How can a binder hold on to a helical surface where oily side chains lie right beside acidic ones? Covering the oily groups is favorable, but taking water away from a carboxylate is costly unless something polar replaces it. That was the problem posed by our target, a Fusobacterium Fe/B12 periplasmic-binding domain-containing protein, and the binder was a nanobody. Every structure and binding outcome here came from computer prediction, with nothing measured at the bench.

The target sequence: MRVLLYTSFETTSGKKTTFDDMLQQIGAVNVASEMGISGSKRINRESVIDANPDILIIPIWKSYNTKEESAKKIFQDPGLQTVKAVQKKQVYFLPYRKLTPTSQYMIDGIEALAEVIYQK

The starting nanobody, numbered sequentially rather than by an antibody scheme: QVQLVESGGGLVQAGGSLRLSCTASGRTSSIIIMAWFRQAPGKERDRVSAISSNGRSTWYHDSVKGRFTISRDNAKNTVYLQMNSLKPEDTAVYYCAALVLDRSAPRDLYRYWGQGTQVTVSS

The predicted pose of the binder on its target:
């Protein structure tokens, strides 16, 4: 299962991030790491389309974006309609804190990711 | 398949200690998280503590923080819950549960469960 984090700021998390560590623990492939990205880096829409992930994880910050606004941005973008994750509606909106947890909250982050990635 | 067997429950006076053990067998390499849940009569099952398979992440419910310690011995595929300063409200059946890498699993996040071990704390 190939997973890509795609923020509303058009960034992703690759190697040497807590997101990457959590994906490794649950046996999912971090597309950003496959692309050679380390840390948090910008990723443009064309790169998301070319990567064609199975699952998109969209962080939500209470103060910056809502699930509803983020969903419109993803599902109503004509360029993203070819992406497997969008076509199969494998786009998940999770609180940012679960995607970059501190060490004592890593269990909650792993649980949240495992739930969305391994659900049918 | 993963099998989980708990041990170490029993009757103890308030203020006492118990150590629970949960030994995993079968496809143990697929385990991501081992957790302890408890269920008192008439209450829902709550997560008490959890530990990641690499041992680097632990979690404790606020009601047990500072009193209970979870640990792991990977050589024995065993997770321990050291329970100190026990209170009557800790009385429950304690269950070991495992979160595994298995895409055939239904919606339950913790797929595998032990039979449970009774912990009774008398005043």
């Amino acid at each position: 299962m190939r997973v890509l984090l795609y923020t509303s700021f058009e960034t992703t998390s690759g190697k040497k991030t807590t997101f990457d560590d959590m994906l490794q623990q649950i046996g999912a492939v971090n597309v950003a790491s496959e692309m050679g990205i380390s840390g948090s880096k910008r990723i443009n829409r064309e790169s998301v389309i070319d990567a064609n992930p199975d699952i998109l994880i969209i962080p939500i910050w209470k103060s910056y974006n809502t699930k509803e606004e983020s969903a419109k941005k993803i599902f109503q973008d004509p360029g993203l309609q070819t992406v497997k994750a969008v076509q199969k509606k494998q786009v998940y909106f999770l609180p940012y804190r679960k995607l970059t947890p501190t060490s004592q909250y890593m269990i909650d982050g792993i649980e949240a990711l495992a739930e969305v990635i391994y659900q049918k | 398949q993963v099998q989980l067997v708990e041990s170490g429950g029993g009757l103890v006076q308030a203020g006492g200690s118990l150590r629970l053990s949960c030994t995993a067998s079968g496809r143990t390499s697929s385990i991501i998280i081992m957790a302890w849940f408890r269920q008192a009569p008439g209450k829902e099952r709550d997560r008490v503590s959890a530990i990641s398979s690499n041992g680097r992440s632990t979690w404790y419910h606020d009601s047990v923080k500072g009193r209970f310690t979870i640990s792991r011995d990977n050589a024995k595929n065993t997770v321990y819950l050291q329970m100190n300063s026990l209170k009557p409200e800790d009385t429950a059946v304690y269950y070991c549960a495992a979160l595994v890498l298995d895409r055939s699993a239904p919606r339950d996040l913790y797929r595998y469960w032990g039979q449970g071990t009774q912990v009774t704390v008398s005043s």

At the outset, the binder's I33, A50, S57 and W59 gathered around target I107, while framework R47 formed salt bridges with target D108 and E111. CDR3 lay across target E111, E115 and Y118. Each round altered the best design so far, which I'll call the parent.

## Round 1: I33->F

Here I33->F, in CDR1, lowered predicted binding. The ring met target I107 and I110 just as isoleucine had. But the binder's A50 and S57 lost touch with target I107, and R47 moved against it, suggesting that the extra bulk disturbed the surrounding fit. We kept the parent.

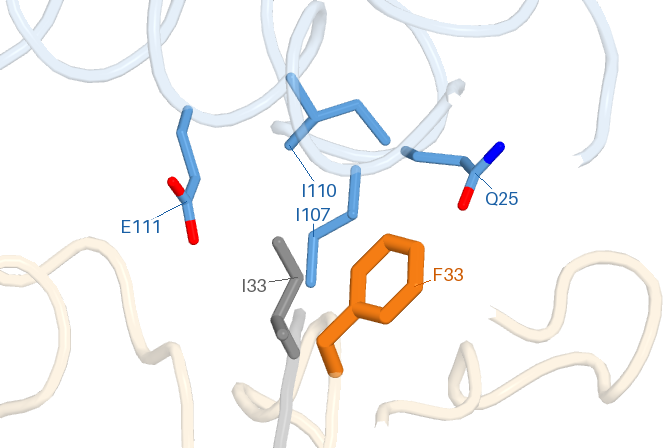
I33->F near target Q25, I107, I110 and E111, with the old side chain gray, the new one orange and target residues blue. Throughout, dashed lines are the polar contacts of just the one model drawn; some don't hold up in repeat predictions, and the text doesn't count them.

## Round 2: I33->T/L109->I

With I33->T/L109->I in place, the binder was predicted to hold more loosely. The smaller, more polar threonine kept target I107 but lost I110. In CDR3, I109 retained leucine's contacts with target E111 and E115 and added Q119. Either swap could have been responsible, and neither was kept.

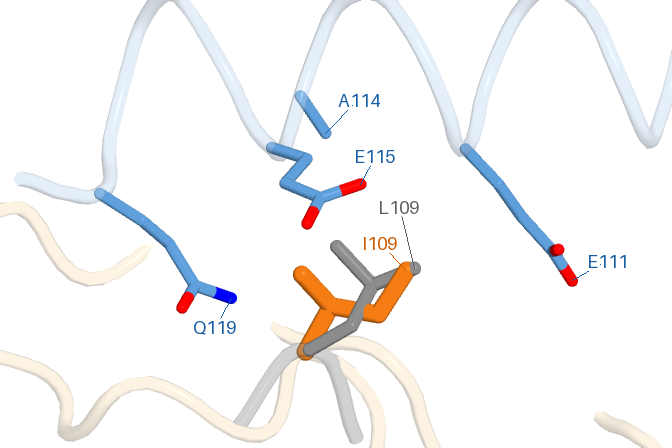
L109->I beside target E111, A114, E115 and Q119.

## Round 3: I51->N/D102->Y

If I51->N/D102->Y was made, expected binding was comparable. Position 51 in CDR2 only grazed target I107 with either residue. In CDR3, aspartate's faint contact with target Y118 gave way to tyrosine resting against Q119, and binder N54 picked up target Q25. These peripheral additions left the parent in place.

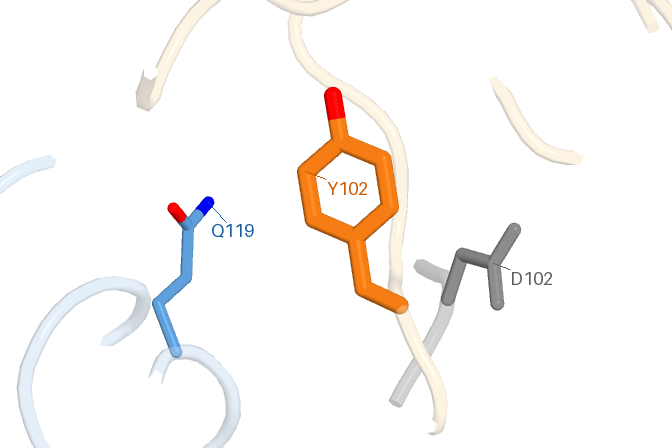
D102->Y next to target Q119.

## Round 4: A50->Y/S57->G

Comparing A50->Y/S57->G with the parent, the predicted advantage went heavily to the parent. Both original CDR2 residues had touched target I107, but the variant could not be placed reliably on the target. Tyrosine may have overfilled alanine's space, or glycine may have loosened the loop.

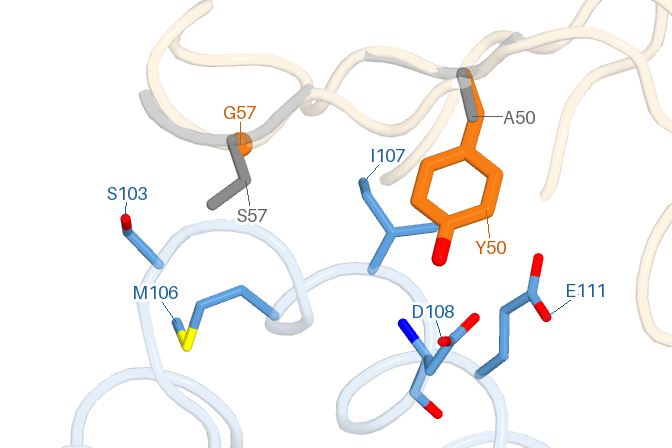
A50->Y/S57->G laid onto the earlier design's pose, near target S103, M106, I107, D108 and E111.

## Round 5: L109->F

The L109->F swap seemed to hurt predicted binding and was dropped. Leucine had lain against both target E111 and E115, whereas phenylalanine held only E115. Glutamate has a short hydrocarbon stem beneath its charge, and leucine perhaps fitted those stems better than a flat ring could.

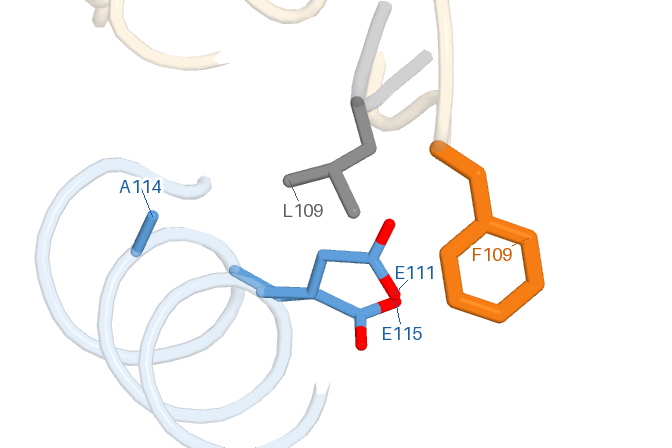
L109->F beside target E111, A114 and E115.

## Round 6: I33->V/W59->N

Here I33->V/W59->N kept computed binding roughly steady, so the parent stayed. Valine retained target I107 but lost I110, and asparagine still met I107 in place of the CDR2 tryptophan. Notice that threonine also lost I110 in round 2, so that loss alone probably did not explain the earlier decline.

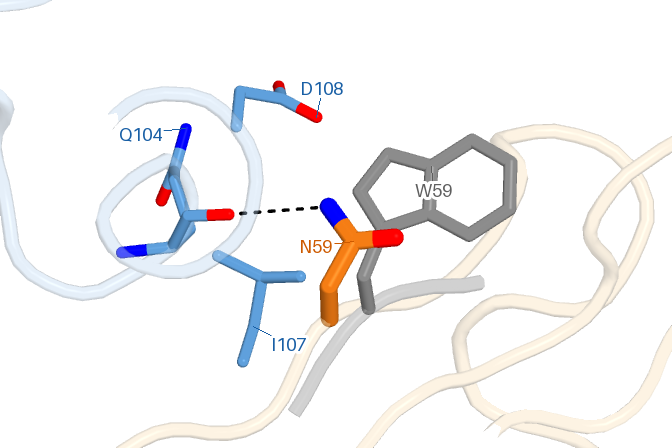
W59->N near target Q104, I107 and D108.

## Round 7: S57->I/R103->M

Once S57->I/R103->M was introduced, the modelled grip weakened. Isoleucine extended serine's contact with target I107 to Q25 and M106. Meanwhile, CDR3's R103 had leaned on target Y118, and methionine merely brushed Y118 and K120. That loss may have outweighed the added packing, though the swaps were not separated. Both were discarded.

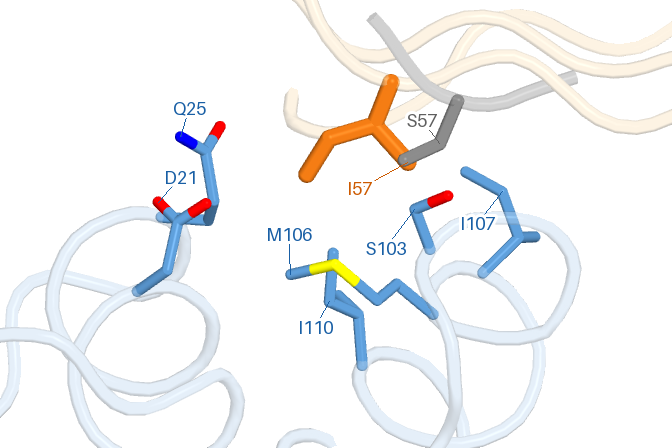
S57->I among target D21, Q25, S103, M106, I107 and I110.

## Round 8: S57->Y

If S57->Y was made alone, binding was predicted to be much the same. Tyrosine gave up serine's contact with target I107, lay against M106 and D21, and hydrogen-bonded to D21. A new hydrogen bond can simply replace one to water, which might explain the tie. The parent remained.

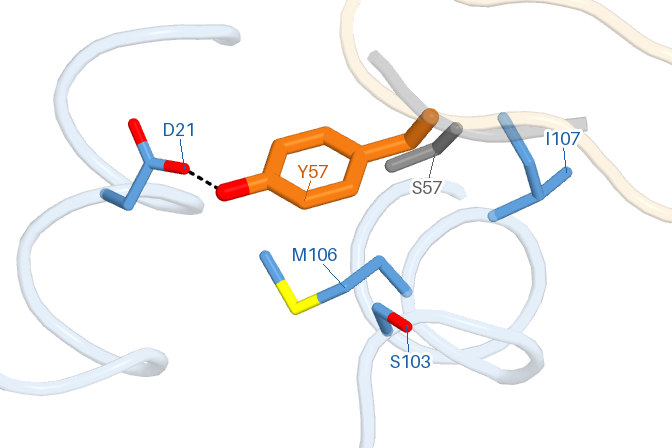
S57->Y near target D21, S103, M106 and I107.

## Round 9: S57->W

S57->W against the parent was a predicted tie. Tryptophan likewise traded target I107 for M106 and a hydrogen bond to D21, and it also reached target S103. There appeared to be room for a large ring here, but little reward, and we kept serine.

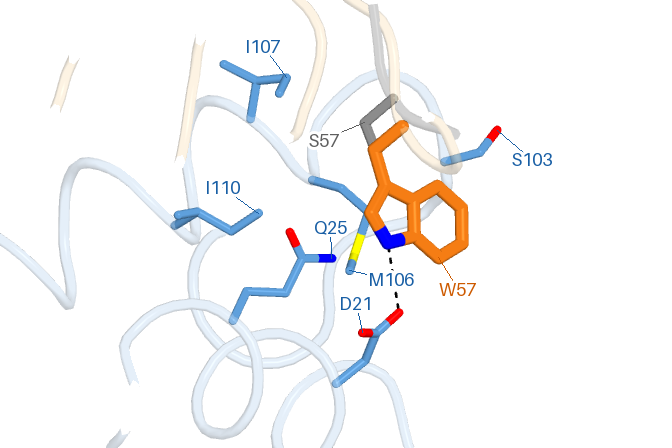
S57->W among target D21, Q25, S103, M106, I107 and I110.

## Round 10: S52->R/D102->E

The pair S52->R/D102->E seemed to help predicted binding and became the parent. Serine in CDR2 had only skimmed target Q25 and I107. Arginine formed a salt bridge with target D21, hydrogen-bonded to Q25 and lay against I110, matching its charged tip and hydrocarbon stem to a mixed surface.

Binder I32 and S53 also engaged target Q25, while S57 left I107. E102, like aspartate, hardly met target Y118. Arginine was the visible change, but this round could not assign the credit.

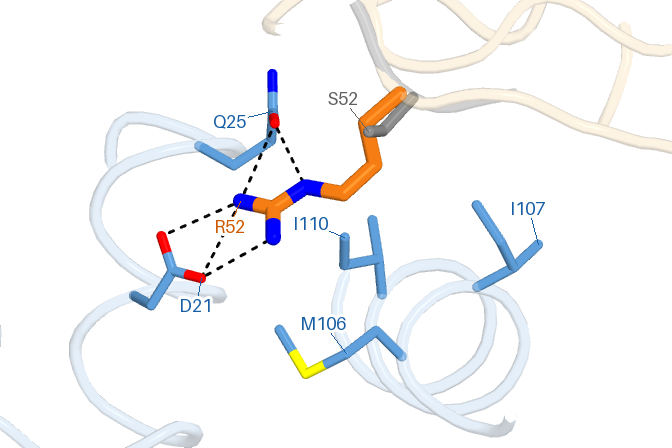
S52->R near target D21, Q25, M106, I107 and I110.

## Round 11: I32->L/S57->L

Here I32->L/S57->L reduced predicted binding, and the parent stood. Isoleucine in CDR1 had rested against target Q25 and I26, which leucine only grazed. L57 added target I107 to serine's M106 contact, but binder I33 and R52 both lost target I110, and the salt bridge from R52 to target D21 disappeared. The leucines apparently unsettled their neighbors.

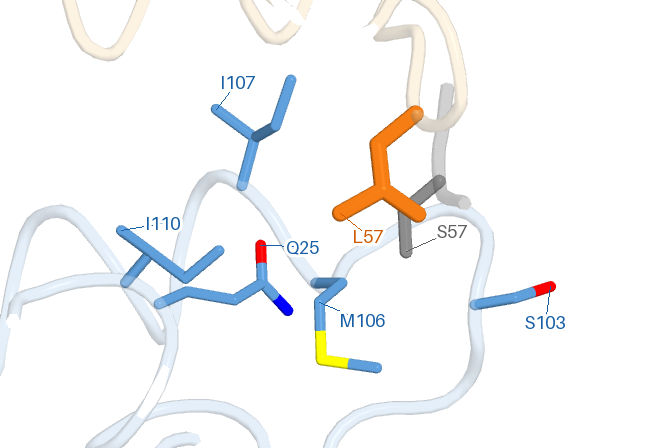
S57->L among target Q25, S103, M106, I107 and I110.

## Round 12: L101->K

Once L101->K was adopted, the binder was predicted to bind more tightly, giving us a new parent. This CDR3 leucine had touched target I26 and Y118, and lysine kept only I26. The contacts did not explain the gain. Lysine's charge may have suited the generally acidic site, although no salt bridge appeared.

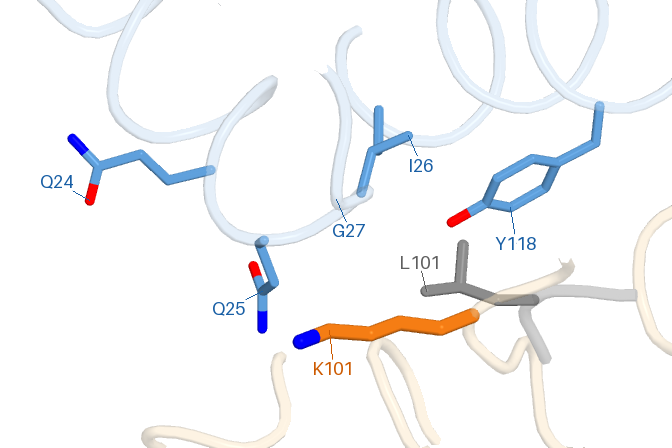
L101->K near target Q24, Q25, I26, G27 and Y118.

## Round 13: R52->S

If the reversal R52->S was made, expected binding stayed about level. Arginine's interactions with target D21, Q25 and I110 vanished, as did the contacts of binder I32 and S53 with Q25. Binder S57 shifted from target M106 back to I107, and R103 regained target Y118, perhaps compensating. We retained R52, but its salt bridge looked dispensable in this parent.

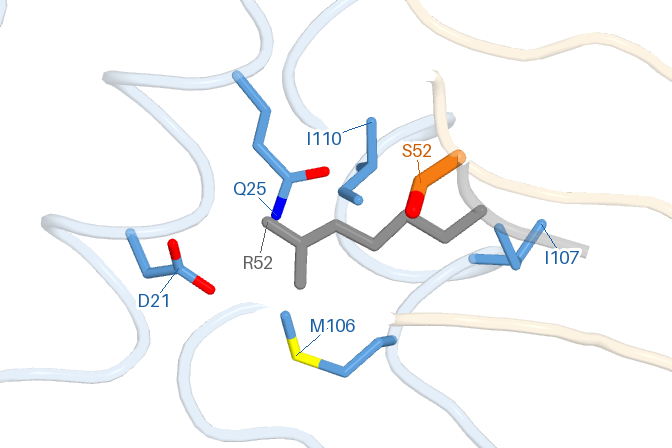
R52->S near target D21, Q25, M106, I107 and I110.

## Round 14: Y110->E

Between Y110->E and the parent, the predictions favored the parent by a wide margin. The CDR3 tyrosine had both covered and hydrogen-bonded to target E111, whereas glutamate made no lasting contact. Binder L109 also lost target E111, and new contacts to it from I33 and R111, the latter a salt bridge, did not compensate. Replacing a hydrogen-bond donor with a like charge was the probable cause.

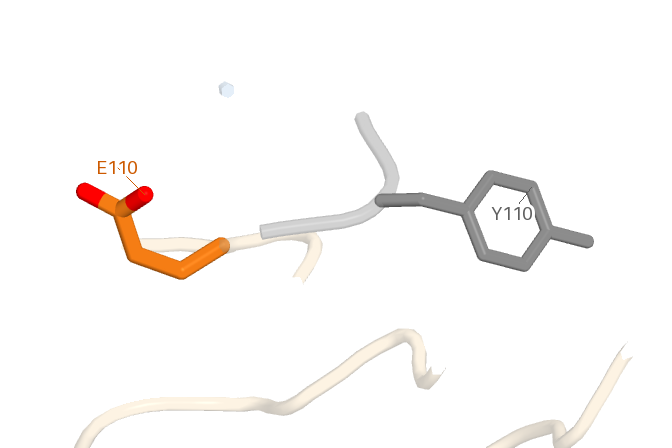
Y110->E with the old binder laid onto the new pose, and no target residue close enough to draw.

## Round 15: N54->D/S57->Y

Together, N54->D/S57->Y seemed to improve predicted binding and were carried forward. N54 in CDR2 had no persistent contact, and aspartate just brushed target Q25. Tyrosine added target S103 to serine's M106 contact, while binder R52 and S53 lost their hydrogen bonds to target Q25. Since tyrosine alone had tied in round 8, the gain might have come from aspartate, the combination or the changed parent.

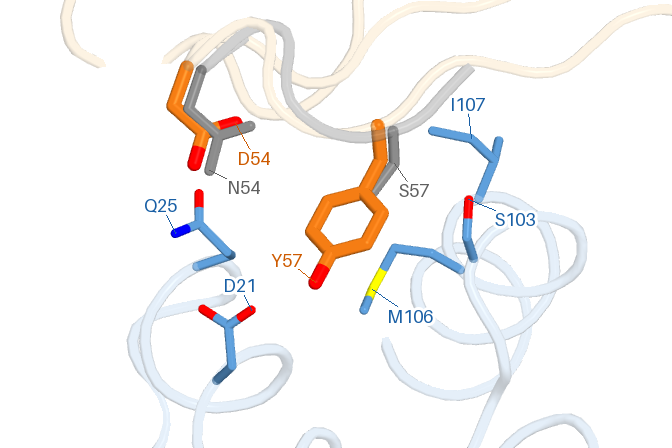
N54->D/S57->Y near target D21, Q25, S103, M106 and I107.

## Round 16: I33->F/S104->Y

Here I33->F/S104->Y sharply lowered predicted binding and was rejected. In CDR3, a glancing contact with target Y118 became a backbone-to-backbone hydrogen bond, and binder Y57 bonded to the backbone of target S103 and I107.

F33 kept target I107 and I110, but as in round 1, binder A50 lost I107 while R47 met it. Binder R52 also lost target I110, and L99 lost target E111. Crowding by the ring was again plausible, though Y104 could have contributed.

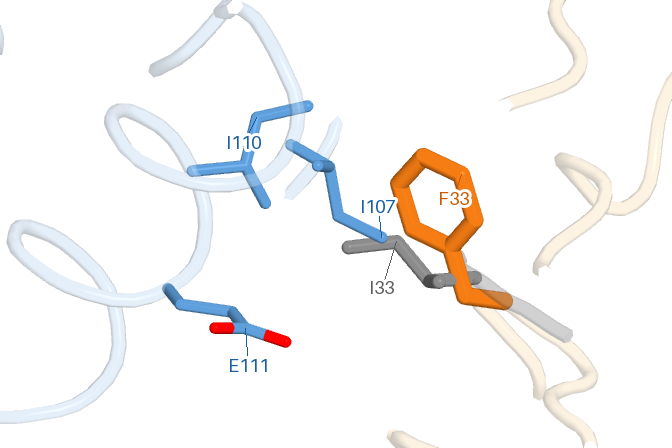
I33->F beside target I107, I110 and E111.

## What this target wants

The best design came from round 15 and carried S52->R/N54->D/S57->Y/L101->K/D102->E. It was predicted to bind far better than the start, with a confidently modelled interface.

The final sequence: QVQLVESGGGLVQAGGSLRLSCTASGRTSSIIIMAWFRQAPGKERDRVSAIRSDGRYTWYHDSVKGRFTISRDNAKNTVYLQMNSLKPEDTAVYYCAALVKERSAPRDLYRYWGQGTQVTVSS

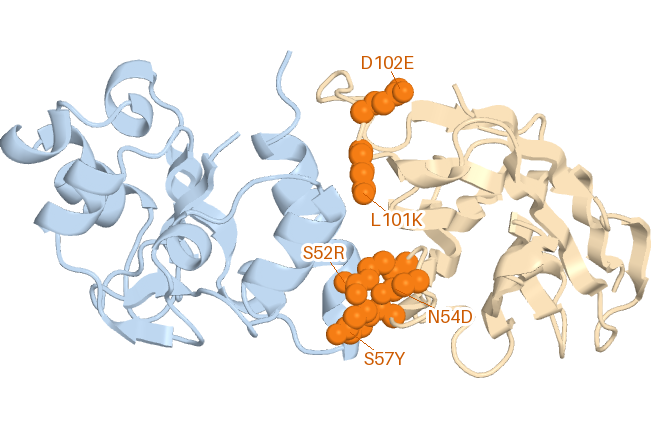
The whole final complex, with the target pale blue, the binder pale orange and side chains that differ from the start as orange spheres.

The predictions favored a snug fit around target I107 and I110, supplied by a branched aliphatic residue at binder position 33, a small A50 and neighboring W59, although valine at 33 with asparagine at 59 was tolerated. For target E111, they favored Y110's ring and hydroxyl, with leucine alongside at 109. L99 and the salt bridges from R47 persisted there but were never tested.

Toward the edges, the favored design had I32 against target Q25 and I26, R52 facing target D21, Y57 over target S103 and M106, and lysine at 101, the only swap predicted to help on its own.

The predictions argued against phenylalanine at 33 or 109, an acid at 110, and tyrosine at 50 paired with glycine at 57. Above all, they favored preserving the central fit, because extra contacts and hydrogen bonds did not reliably improve predicted binding.